# Reading a nanobody interface with a bacterial TRASH domain

The target is a bacterial TRASH domain-containing protein: MITDPVCGKRINRGKAHAVVEHEGVAYSLCCPLCQAEFERNPRTYAKPALGEKARKKPDRHPYRGQ

The starting binder is a nanobody (VHH): QVKLEESGGGLVQAGRSLRLSCAASEHIENIDAMGWFRQAPGKERESVAVIRRRRPPPSYADSVKGRFTISRDNAKKTLYLQMNSLKPEDTAVYYCAAKSLDDPYSVSWGQGTQVTVSS

Predicted structure:
């Protein structure tokens, strides 16, 4: 289980909608709405304790927040 | 499960305005977040704006900041997108999305409403 940094919900890592990297830390987002919010304001939500050390894999989800 | 119905799309000239509406079903008591997404032909769906019940303030794609305003009327169970100073690049199908508090893995989507902006 890992915590979505935006909504605070605990999610199964394998069921995360997207994984987004910020400053070397990977964050799991439960849905496209949380993904969009995180990507637009990563400093608001990024707390390294909520993430995992990032790997150099691209996010495979087709959606991308701008 | 929340049912969403968009309206307000259409054909407009560049520089004009449109207001999109998204009516939610009577099952919205568990809605945490709502937003607008859009998909232009041949492109991936992109986020336009997201709003929650409380904090933080709404977020916007850089391409629409200052022109679009998202708002939410909880009493009417309706999400709005005010689109001012429309550009041909805003042409897309616009989708409403809502996230339930009960299921963090699923988002309900509307059928979409076409917005076409001509020069």
């Amino acid at each position: 289980m890992i915590t979505d940094p935006v909504c605070g919900k605990r999610i199964n890592r394998g069921k995360a909608h997207a994984v987004v990297e910020h400053e070397g830390v990977a964050y799991s987002l439960c849905c496209p709405l949380c993904q969009a919010e995180f990507e637009r304001n990563p400093r608001t939500y990024a707390k390294p304790a909520l993430g995992e050390k990032a790997r150099k894999k691209p996010d495979r989800h087709p959606y991308r927040g701008q | 499960q929340v049912k969403l119905e968009e309206s307000g799309g259409g054909l407009v000239q560049a520089g004009r305005s449109l207001r999109l509406s998204c009516a939610a079903s009577e099952h919205i008591e568990n809605i945490d977040a709502m937003g607008w997404f859009r998909q232009a032909p041949g492109k991936e769906r992109e986020s336009v704006a997201v709003i929650r019940r409380r904090r933080p303030p709404p977020s916007y794609a850089d391409s629409v900041k200052g022109r679009f305003t998202i708002s939410r009327d909880n009493a009417k169970k309706t999400l709005y997108l005010q689109m001012n100073s429309l550009k041909p690049e805003d042409t897309a199908v616009y989708y409403c999305a809502a996230k339930s508090l009960d299921d963090p893995y699923s988002v309900s989507w509307g059928q979409g409403t076409q917005v076409t902006v001509s020069s």

Numbering runs sequentially along each chain, with no antibody scheme applied. All structures and outcomes here are computed from models of the interface, and none is measured.

The site centers on the target's helical Pro32, Leu33 and Cys34, next to loop residues Cys30 and Cys31. Target Glu37, Arg40 and Tyr45 form a more polar flank, with Val6 nearby. Another flank holds Lys9 and Ile11 on a strand, followed by Asn12 and Lys15.

The starting binder covers the center with Ala33, Phe37, Val50, Val107 and Trp109. Its Arg52 forms a salt bridge with target Glu37, while CDR3 lies along the strand. This design is the first incumbent, meaning the best so far, on which each variant is built and against which it is judged. All substitutions are in the binder.

## 1. Pro56 to Gly

Between the incumbent and the Pro56 to Gly variant, neither is predicted to be the better binder. This CDR2 proline only grazes target Glu37 and Tyr45. Glycine makes no lasting contact, and binder Val107 also slips off target Pro32. Those contacts appear to be worth little, and the incumbent stays.

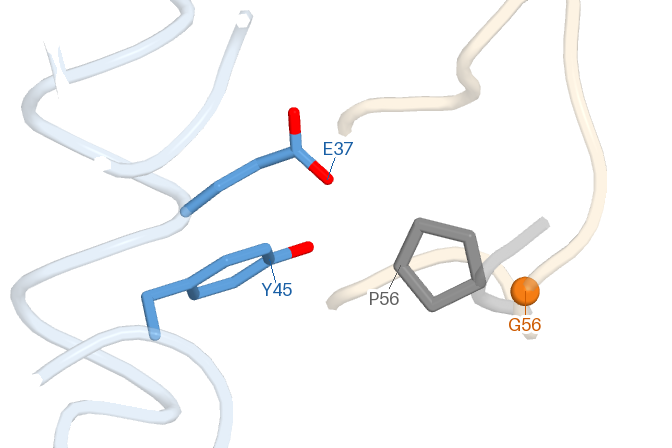
Pro56 to Gly beside target Glu37 and Tyr45, with the old side chain gray, the new one orange and target residues blue. Here and below, any dashes link polar atoms that lie close in one sampled model; the text follows the consensus of the predictions, so the two can differ.

## 2. Gly35 to Tyr

The Gly35 to Tyr substitution severely compromises predicted affinity. Gly35, in CDR1, sits just within reach of target Leu33, and with tyrosine there the binder cannot be placed reliably. A likely reason is that glycine leaves room for the target's leucine and an aromatic ring fills that room. Gly35 is retained.

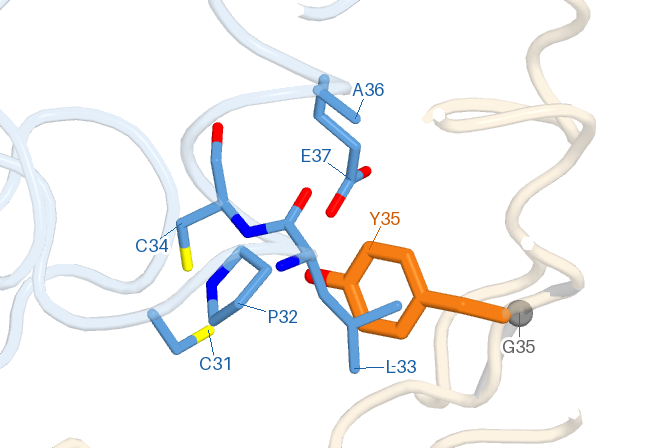
Gly35 to Tyr, overlaid on the incumbent's pose near target Pro32, Leu33 and Cys34.

## 3. Gly35 to Lys, Ser59 to Val, Pro104 to Tyr, Tyr105 to Gln

Relative to the incumbent, these four substitutions greatly weaken the modelled association. In the incumbent, Pro104 rests against target Lys9, Ile11 and Cys30, while Tyr105 lies on Ile11 and Lys15 and hydrogen bonds to the Asn12 backbone. Binder Ser59 skims target Glu37, Arg40 and Asn41.

The variant has no dependable bound structure and is dropped. Lysine crowding target Leu33 would fit variant 2, but disturbed CDR3 packing could matter as much.

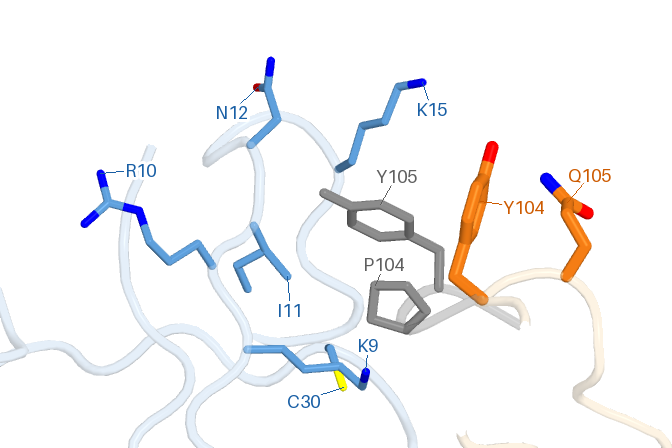
Pro104 to Tyr and Tyr105 to Gln, overlaid on the incumbent's pose by target Lys9, Ile11, Asn12, Lys15 and Cys30.

## 4. Leu101 to Ile

With Leu101 to Ile, the binder is expected to bind about as strongly as the incumbent. Leu101, in CDR3, hydrogen bonds through its backbone to target Lys9, whereas isoleucine only brushes that residue. The bond seems dispensable in this setting, but nothing is gained, so leucine stays.

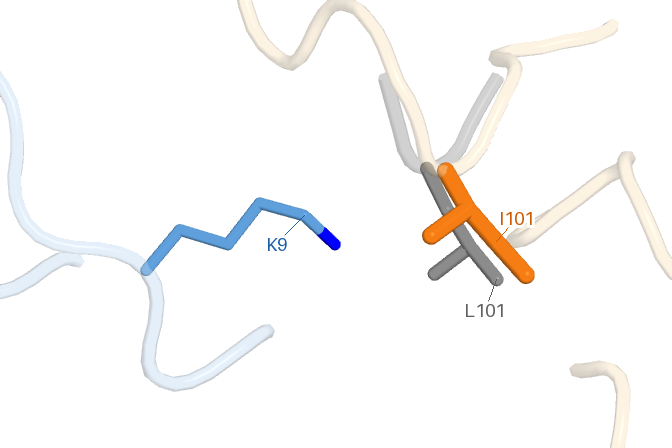
Leu101 to Ile next to target Lys9.

## 5. Ser59 to Tyr, Ala98 to His, Pro104 to Tyr, Tyr105 to Gln

Of the incumbent and this variant, the better predicted binder is the incumbent, which is kept. Larger rings replace Ser59, near the target's polar flank, and Ala98, at the edge of target Leu33. The resulting placement is too uncertain to give new contacts. Variant 3 shares the changes at 104 and 105, which casts suspicion on that pair, although neither variant isolates it.

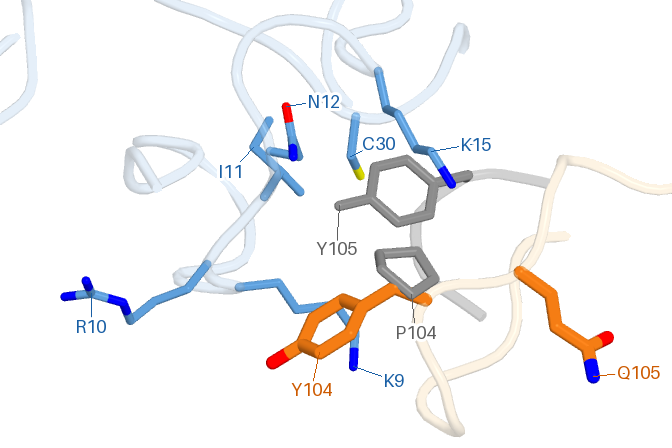
Pro104 to Tyr and Tyr105 to Gln, superimposed on the incumbent's pose, with target Lys9 through Asn12, Lys15 and Cys30.

## 6. Arg53 to Ile

The Arg53 to Ile substitution leaves computed affinity about where it was. Neither side chain at this CDR2 position holds a contact with the target, which probably explains why removing a charge matters so little. Binder Val107 again leaves target Pro32 without evident cost. The incumbent stands.

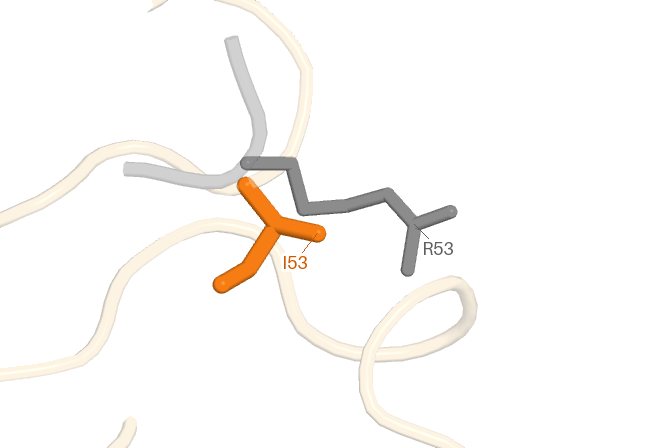
Arg53 to Ile, with no target residue close enough to draw.

## 7. Ser100 to Ala

Compared with the incumbent, Ser100 to Ala does not appreciably alter the predicted association. Although its CDR3 neighbors reach the target, Ser100 has no persistent contact, and neither does alanine. The hydroxyl appears unimportant, and the substitution is not carried forward.

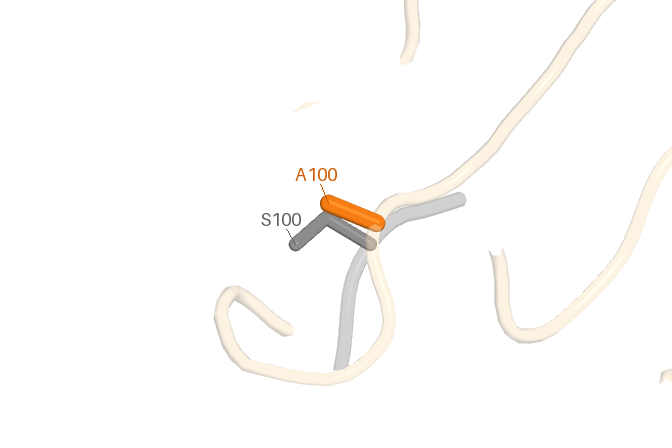
Ser100 to Ala, with no target residue within drawing range.

## 8. Arg52 to Glu

The Arg52 to Glu variant is predicted to bind more weakly than the incumbent. Arg52 lies against target Glu37 and pairs with its charge. The glutamate variant settles into no reliable pose, plausibly because an attraction has become a repulsion between carboxylates, and the shorter side chain also has less reach. Arg52 stays.

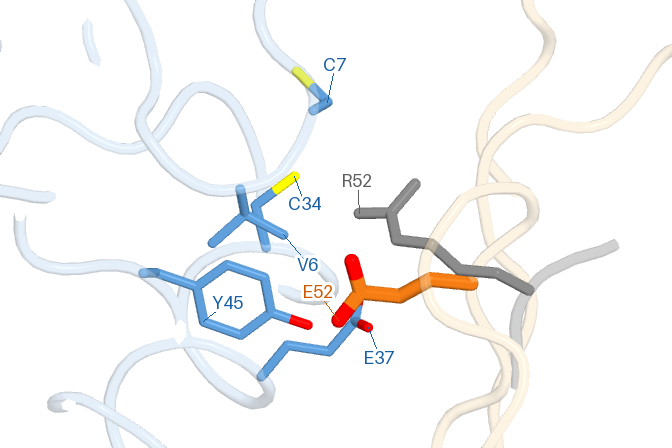
Arg52 to Glu, overlaid on the incumbent's pose near target Val6, Glu37 and Tyr45.

## 9. Asp32 to Tyr, Gly35 to Tyr, Arg52 to Gly, Tyr105 to Phe

Between this variant and the incumbent, the incumbent is by far the better predicted binder. Glycine removes the side chain that pairs with target Glu37, and phenylalanine lacks the hydroxyl that presumably bonds to the target's Asn12 backbone. Binder Asp32 has only a glancing contact with target Cys7 to lose.

No trustworthy complex emerges, and the set is discarded. Gly35 to Tyr is very damaging alone, so this result says little about the other three.

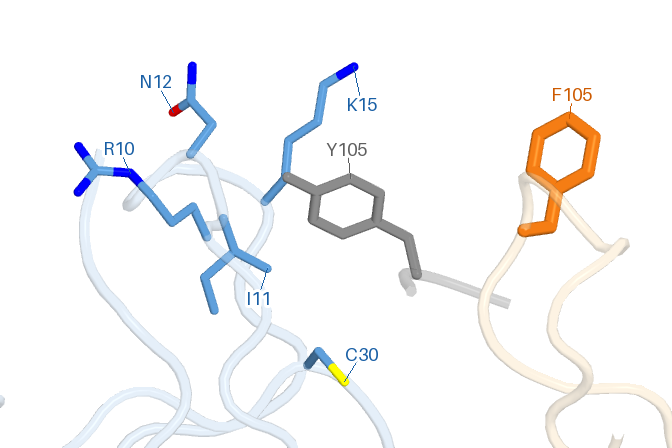
Tyr105 to Phe, overlaid on the incumbent's pose beside target Ile11, Asn12 and Lys15.

## 10. Ser100 to Arg, Pro104 to Val

Together, Ser100 to Arg and Pro104 to Val boost predicted affinity. Arg100 just reaches target Lys9, and Val104 sits more loosely than proline against Lys9, Ile11 and Cys30, also grazing Cys31. Elsewhere, binder Asp103 gains a backbone hydrogen bond to target Lys9, and Val107 meets target Leu33. Binder Lys99 leaves target Cys30 and comes near the like charge of Lys9.

Removing proline's backbone constraint may let CDR3 settle differently, but the contacts are mixed and neither substitution can be credited alone. This variant becomes the incumbent.

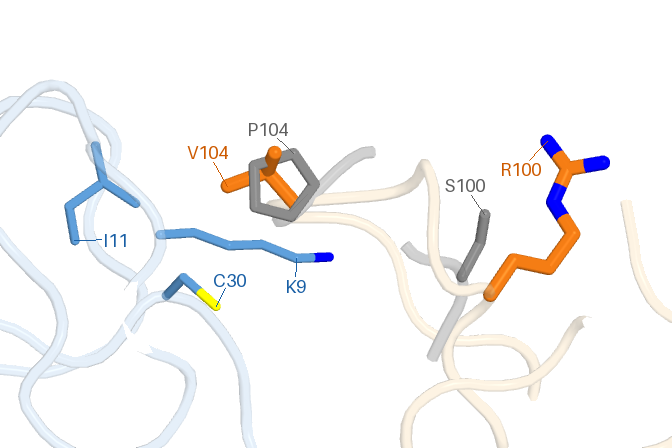
Ser100 to Arg and Pro104 to Val, with target Lys9, Ile11 and Cys30.

## 11. Ala33 to Ile

Relative to the new incumbent, Ala33 to Ile strengthens the modelled association. Both side chains at this CDR1 position contact target Leu33, and the larger isoleucine probably fills the hydrophobic center better.

Binder Arg52 also rearranges. It gives up the salt bridge with target Glu37, leans on Val6, and hydrogen bonds to the Val6 backbone and to Tyr45. At target Lys9, both the close approach of binder Lys99 and the bond from Asp103 disappear. Some of the benefit may therefore be indirect. Ile33 is carried forward.

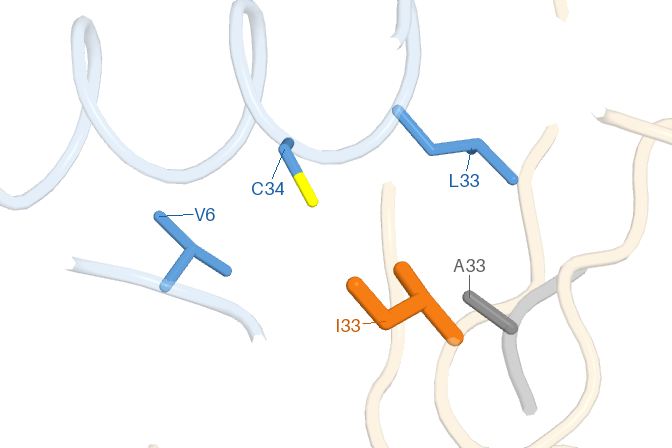
Ala33 to Ile among target Val6, Leu33 and Cys34.

## 12. Ile33 to Ala, Arg52 to Ser, Pro56 to Val, Ala97 to Gly

With these four substitutions, the binder is expected to bind more weakly than the incumbent. Ala33 still meets target Leu33, but Gly97 hardly reaches it, unlike Ala97. Ser52 loses arginine's bonds to target Val6 and Tyr45, and Val56 has a lighter touch on Tyr45 than proline now does. Binder Arg54 moves against target Val6 and Tyr45, while Lys99 loses target Cys34.

Undoing the previous gain probably accounts for part of the loss, and shortening residues 52 and 97 may add to it. The incumbent is kept.

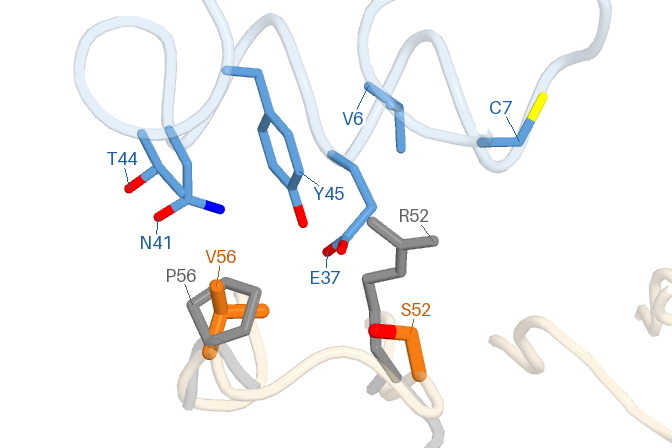
Arg52 to Ser and Pro56 to Val near target Val6, Glu37, Thr44 and Tyr45.

## 13. Ile28 to Leu, Asn30 to Tyr, Ile31 to Met, Lys99 to Arg

Of the incumbent and this variant, the better predicted binder is the variant. The three CDR1 positions have no stable target contact before or after. Arg99 keeps lysine's contacts with target Cys7 and Cys31 but not Cys34, and binder Val50 comes off target Leu33. The contacts do not explain the improvement. All four substitutions pass into the new incumbent.

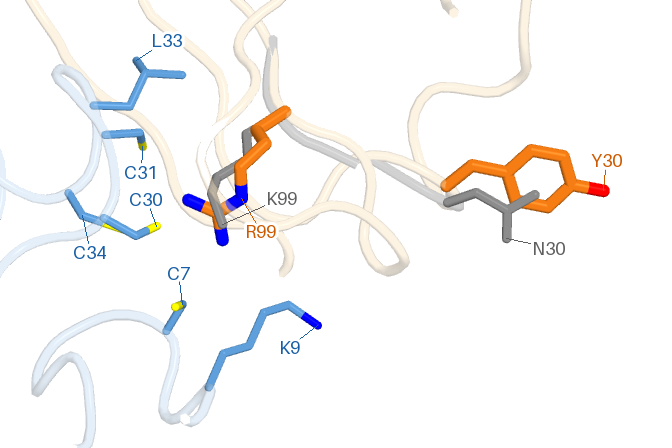
Lys99 to Arg and Asn30 to Tyr, with the old binder laid onto the new pose near target Cys7, Cys31 and Cys34.

## 14. Ile33 to Glu, Ser59 to Tyr, Asp102 to Glu, Tyr105 to Phe

These substitutions sharply compromise computed affinity. In the incumbent, Ile33 covers target Leu33 and Cys34, and Ser59 now hydrogen bonds to Glu37 and rests against Arg40. Binder Tyr105 retains its bond to target Asn12, while Asp102 merely brushes Lys9.

The variant cannot be positioned with confidence and is set aside. A carboxylate in the hydrophobic center is an obvious suspect, though bulk at 59 or the missing hydroxyl at 105 could contribute.

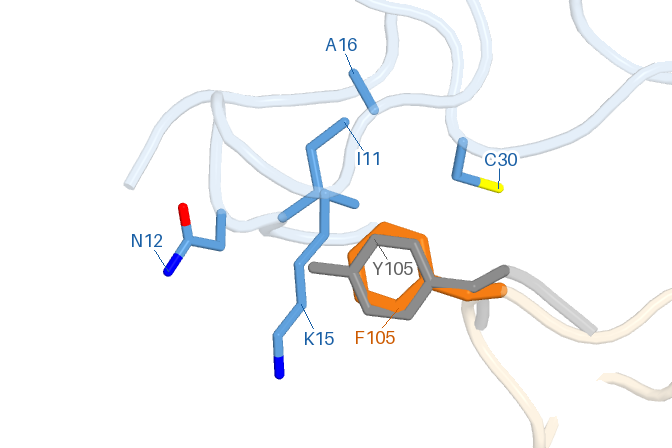
Tyr105 to Phe, superimposed on the incumbent's pose by target Ile11, Asn12, Lys15 and Cys30.

## 15. Glu29 to Ser, Arg99 to Lys

Against the incumbent, Glu29 to Ser with Arg99 to Lys leaves the predicted association essentially unchanged. Position 29 stays out of contact. Lys99 touches target Cys30 and Cys31 where arginine touches Cys7 and Cys31, and binder Ile33 picks up target Glu37. Unless the two substitutions offset each other, either basic residue serves at 99, which would point to CDR1 as the source of the gain in variant 13. The incumbent stays.

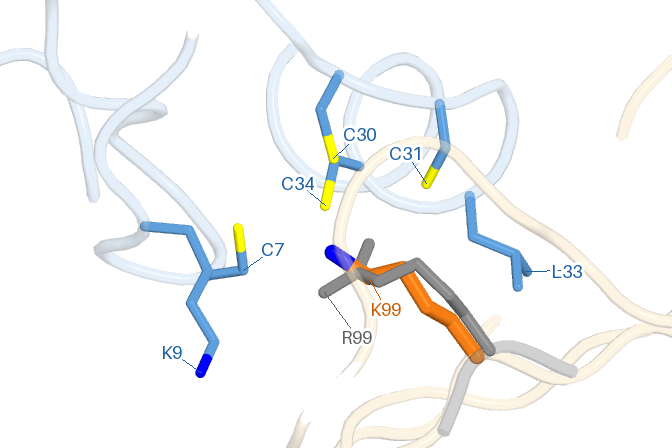
Arg99 to Lys beside target Cys7, Cys30 and Cys31.

## 16. Pro56 to Gly

On this background, the Pro56 to Gly variant is predicted to bind about as strongly as the incumbent. Proline now sits against target Tyr45. Glycine gives that up, and binder Val50 loses its contact with target Glu37. Even this closer proline contact apparently contributes little, in line with variant 1. Pro56 is retained.

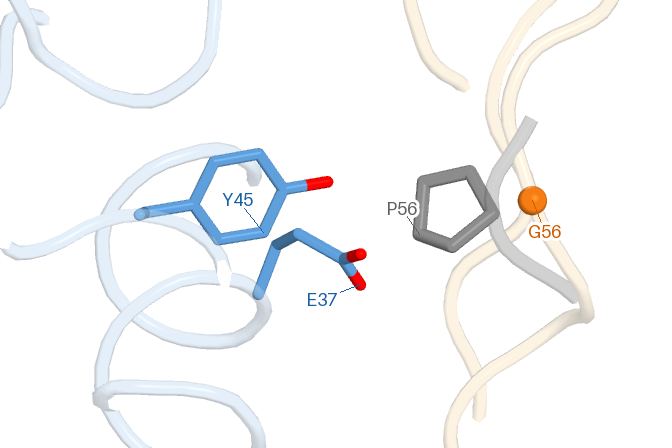
Pro56 to Gly, with target Glu37 and Tyr45.

## 17. Ser59 to Asp

Between the incumbent and the Ser59 to Asp variant, the incumbent is much the better predicted binder. Ser59 hydrogen bonds to target Glu37 and lies against Arg40. Aspartate might seem a good partner for that arginine, yet no convincing complex results. Most likely, replacing a hydroxyl donor with a carboxylate both breaks the bond and repels Glu37. Serine stays.

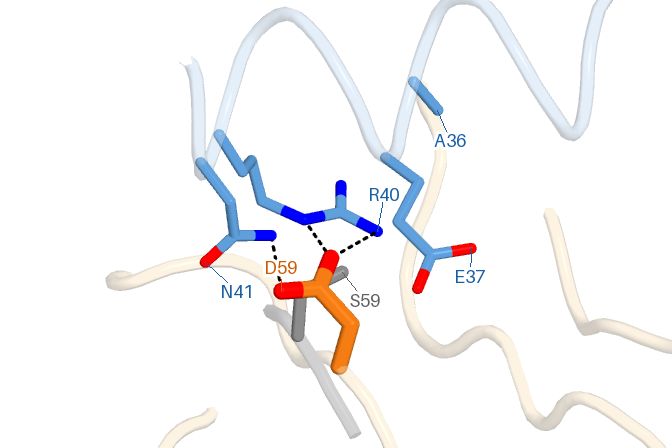
Ser59 to Asp, overlaid on the incumbent's pose near target Ala36, Glu37, Arg40 and Asn41.

## The best design and what the target wants

The best design overall is variant 13: QVKLEESGGGLVQAGRSLRLSCAASEHLEYMDIMGWFRQAPGKERESVAVIRRRRPPPSYADSVKGRFTISRDNAKKTLYLQMNSLKPEDTAVYYCAARRLDDVYSVSWGQGTQVTVSS

It carries Ile28 to Leu, Asn30 to Tyr, Ile31 to Met, Ala33 to Ile, Lys99 to Arg, Ser100 to Arg and Pro104 to Val. Its interface is confidently modelled, and it is predicted to bind far better than the start.

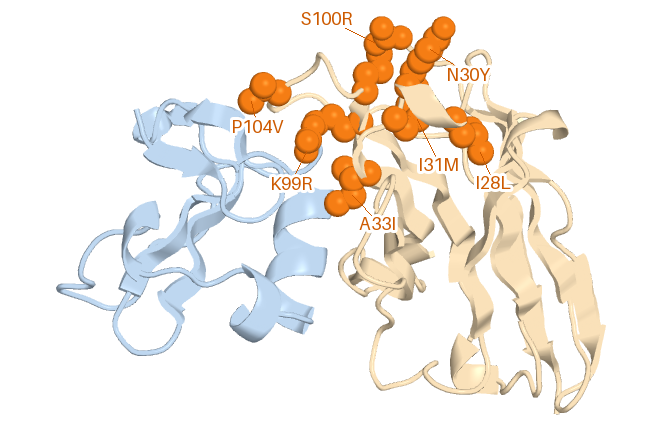
The whole final complex, with the target pale blue, the binder pale orange and side chains that differ from the start as orange spheres.

The predictions favor a hydrophobic cover over target Cys31 through Cys34, supplied by binder Ile33, Phe37, Ala97, Val107 and Trp109. Isoleucine over alanine at 33 is the one gain traced to a single substitution.

On the polar flank, they favor a long, basic hydrogen bond donor at binder position 52, reaching target Val6, Glu37 and Tyr45, and a small hydroxyl at 59. Framework Ser47 and Tyr60 hold target Arg40 through backbone hydrogen bonds. In CDR3, the favored arrangement has arginine or lysine at 99 against the target's cysteines, Arg100 together with Val104, and Tyr105 over target Ile11 and Lys15, although Tyr105 is never changed alone.

Binder positions 53, 56 and 101 tolerate the single substitutions tried. The predictions argue against acidic residues at 52 or 59 beside target Glu37, against a large side chain in place of Gly35 and, less directly, against a negative charge at 33.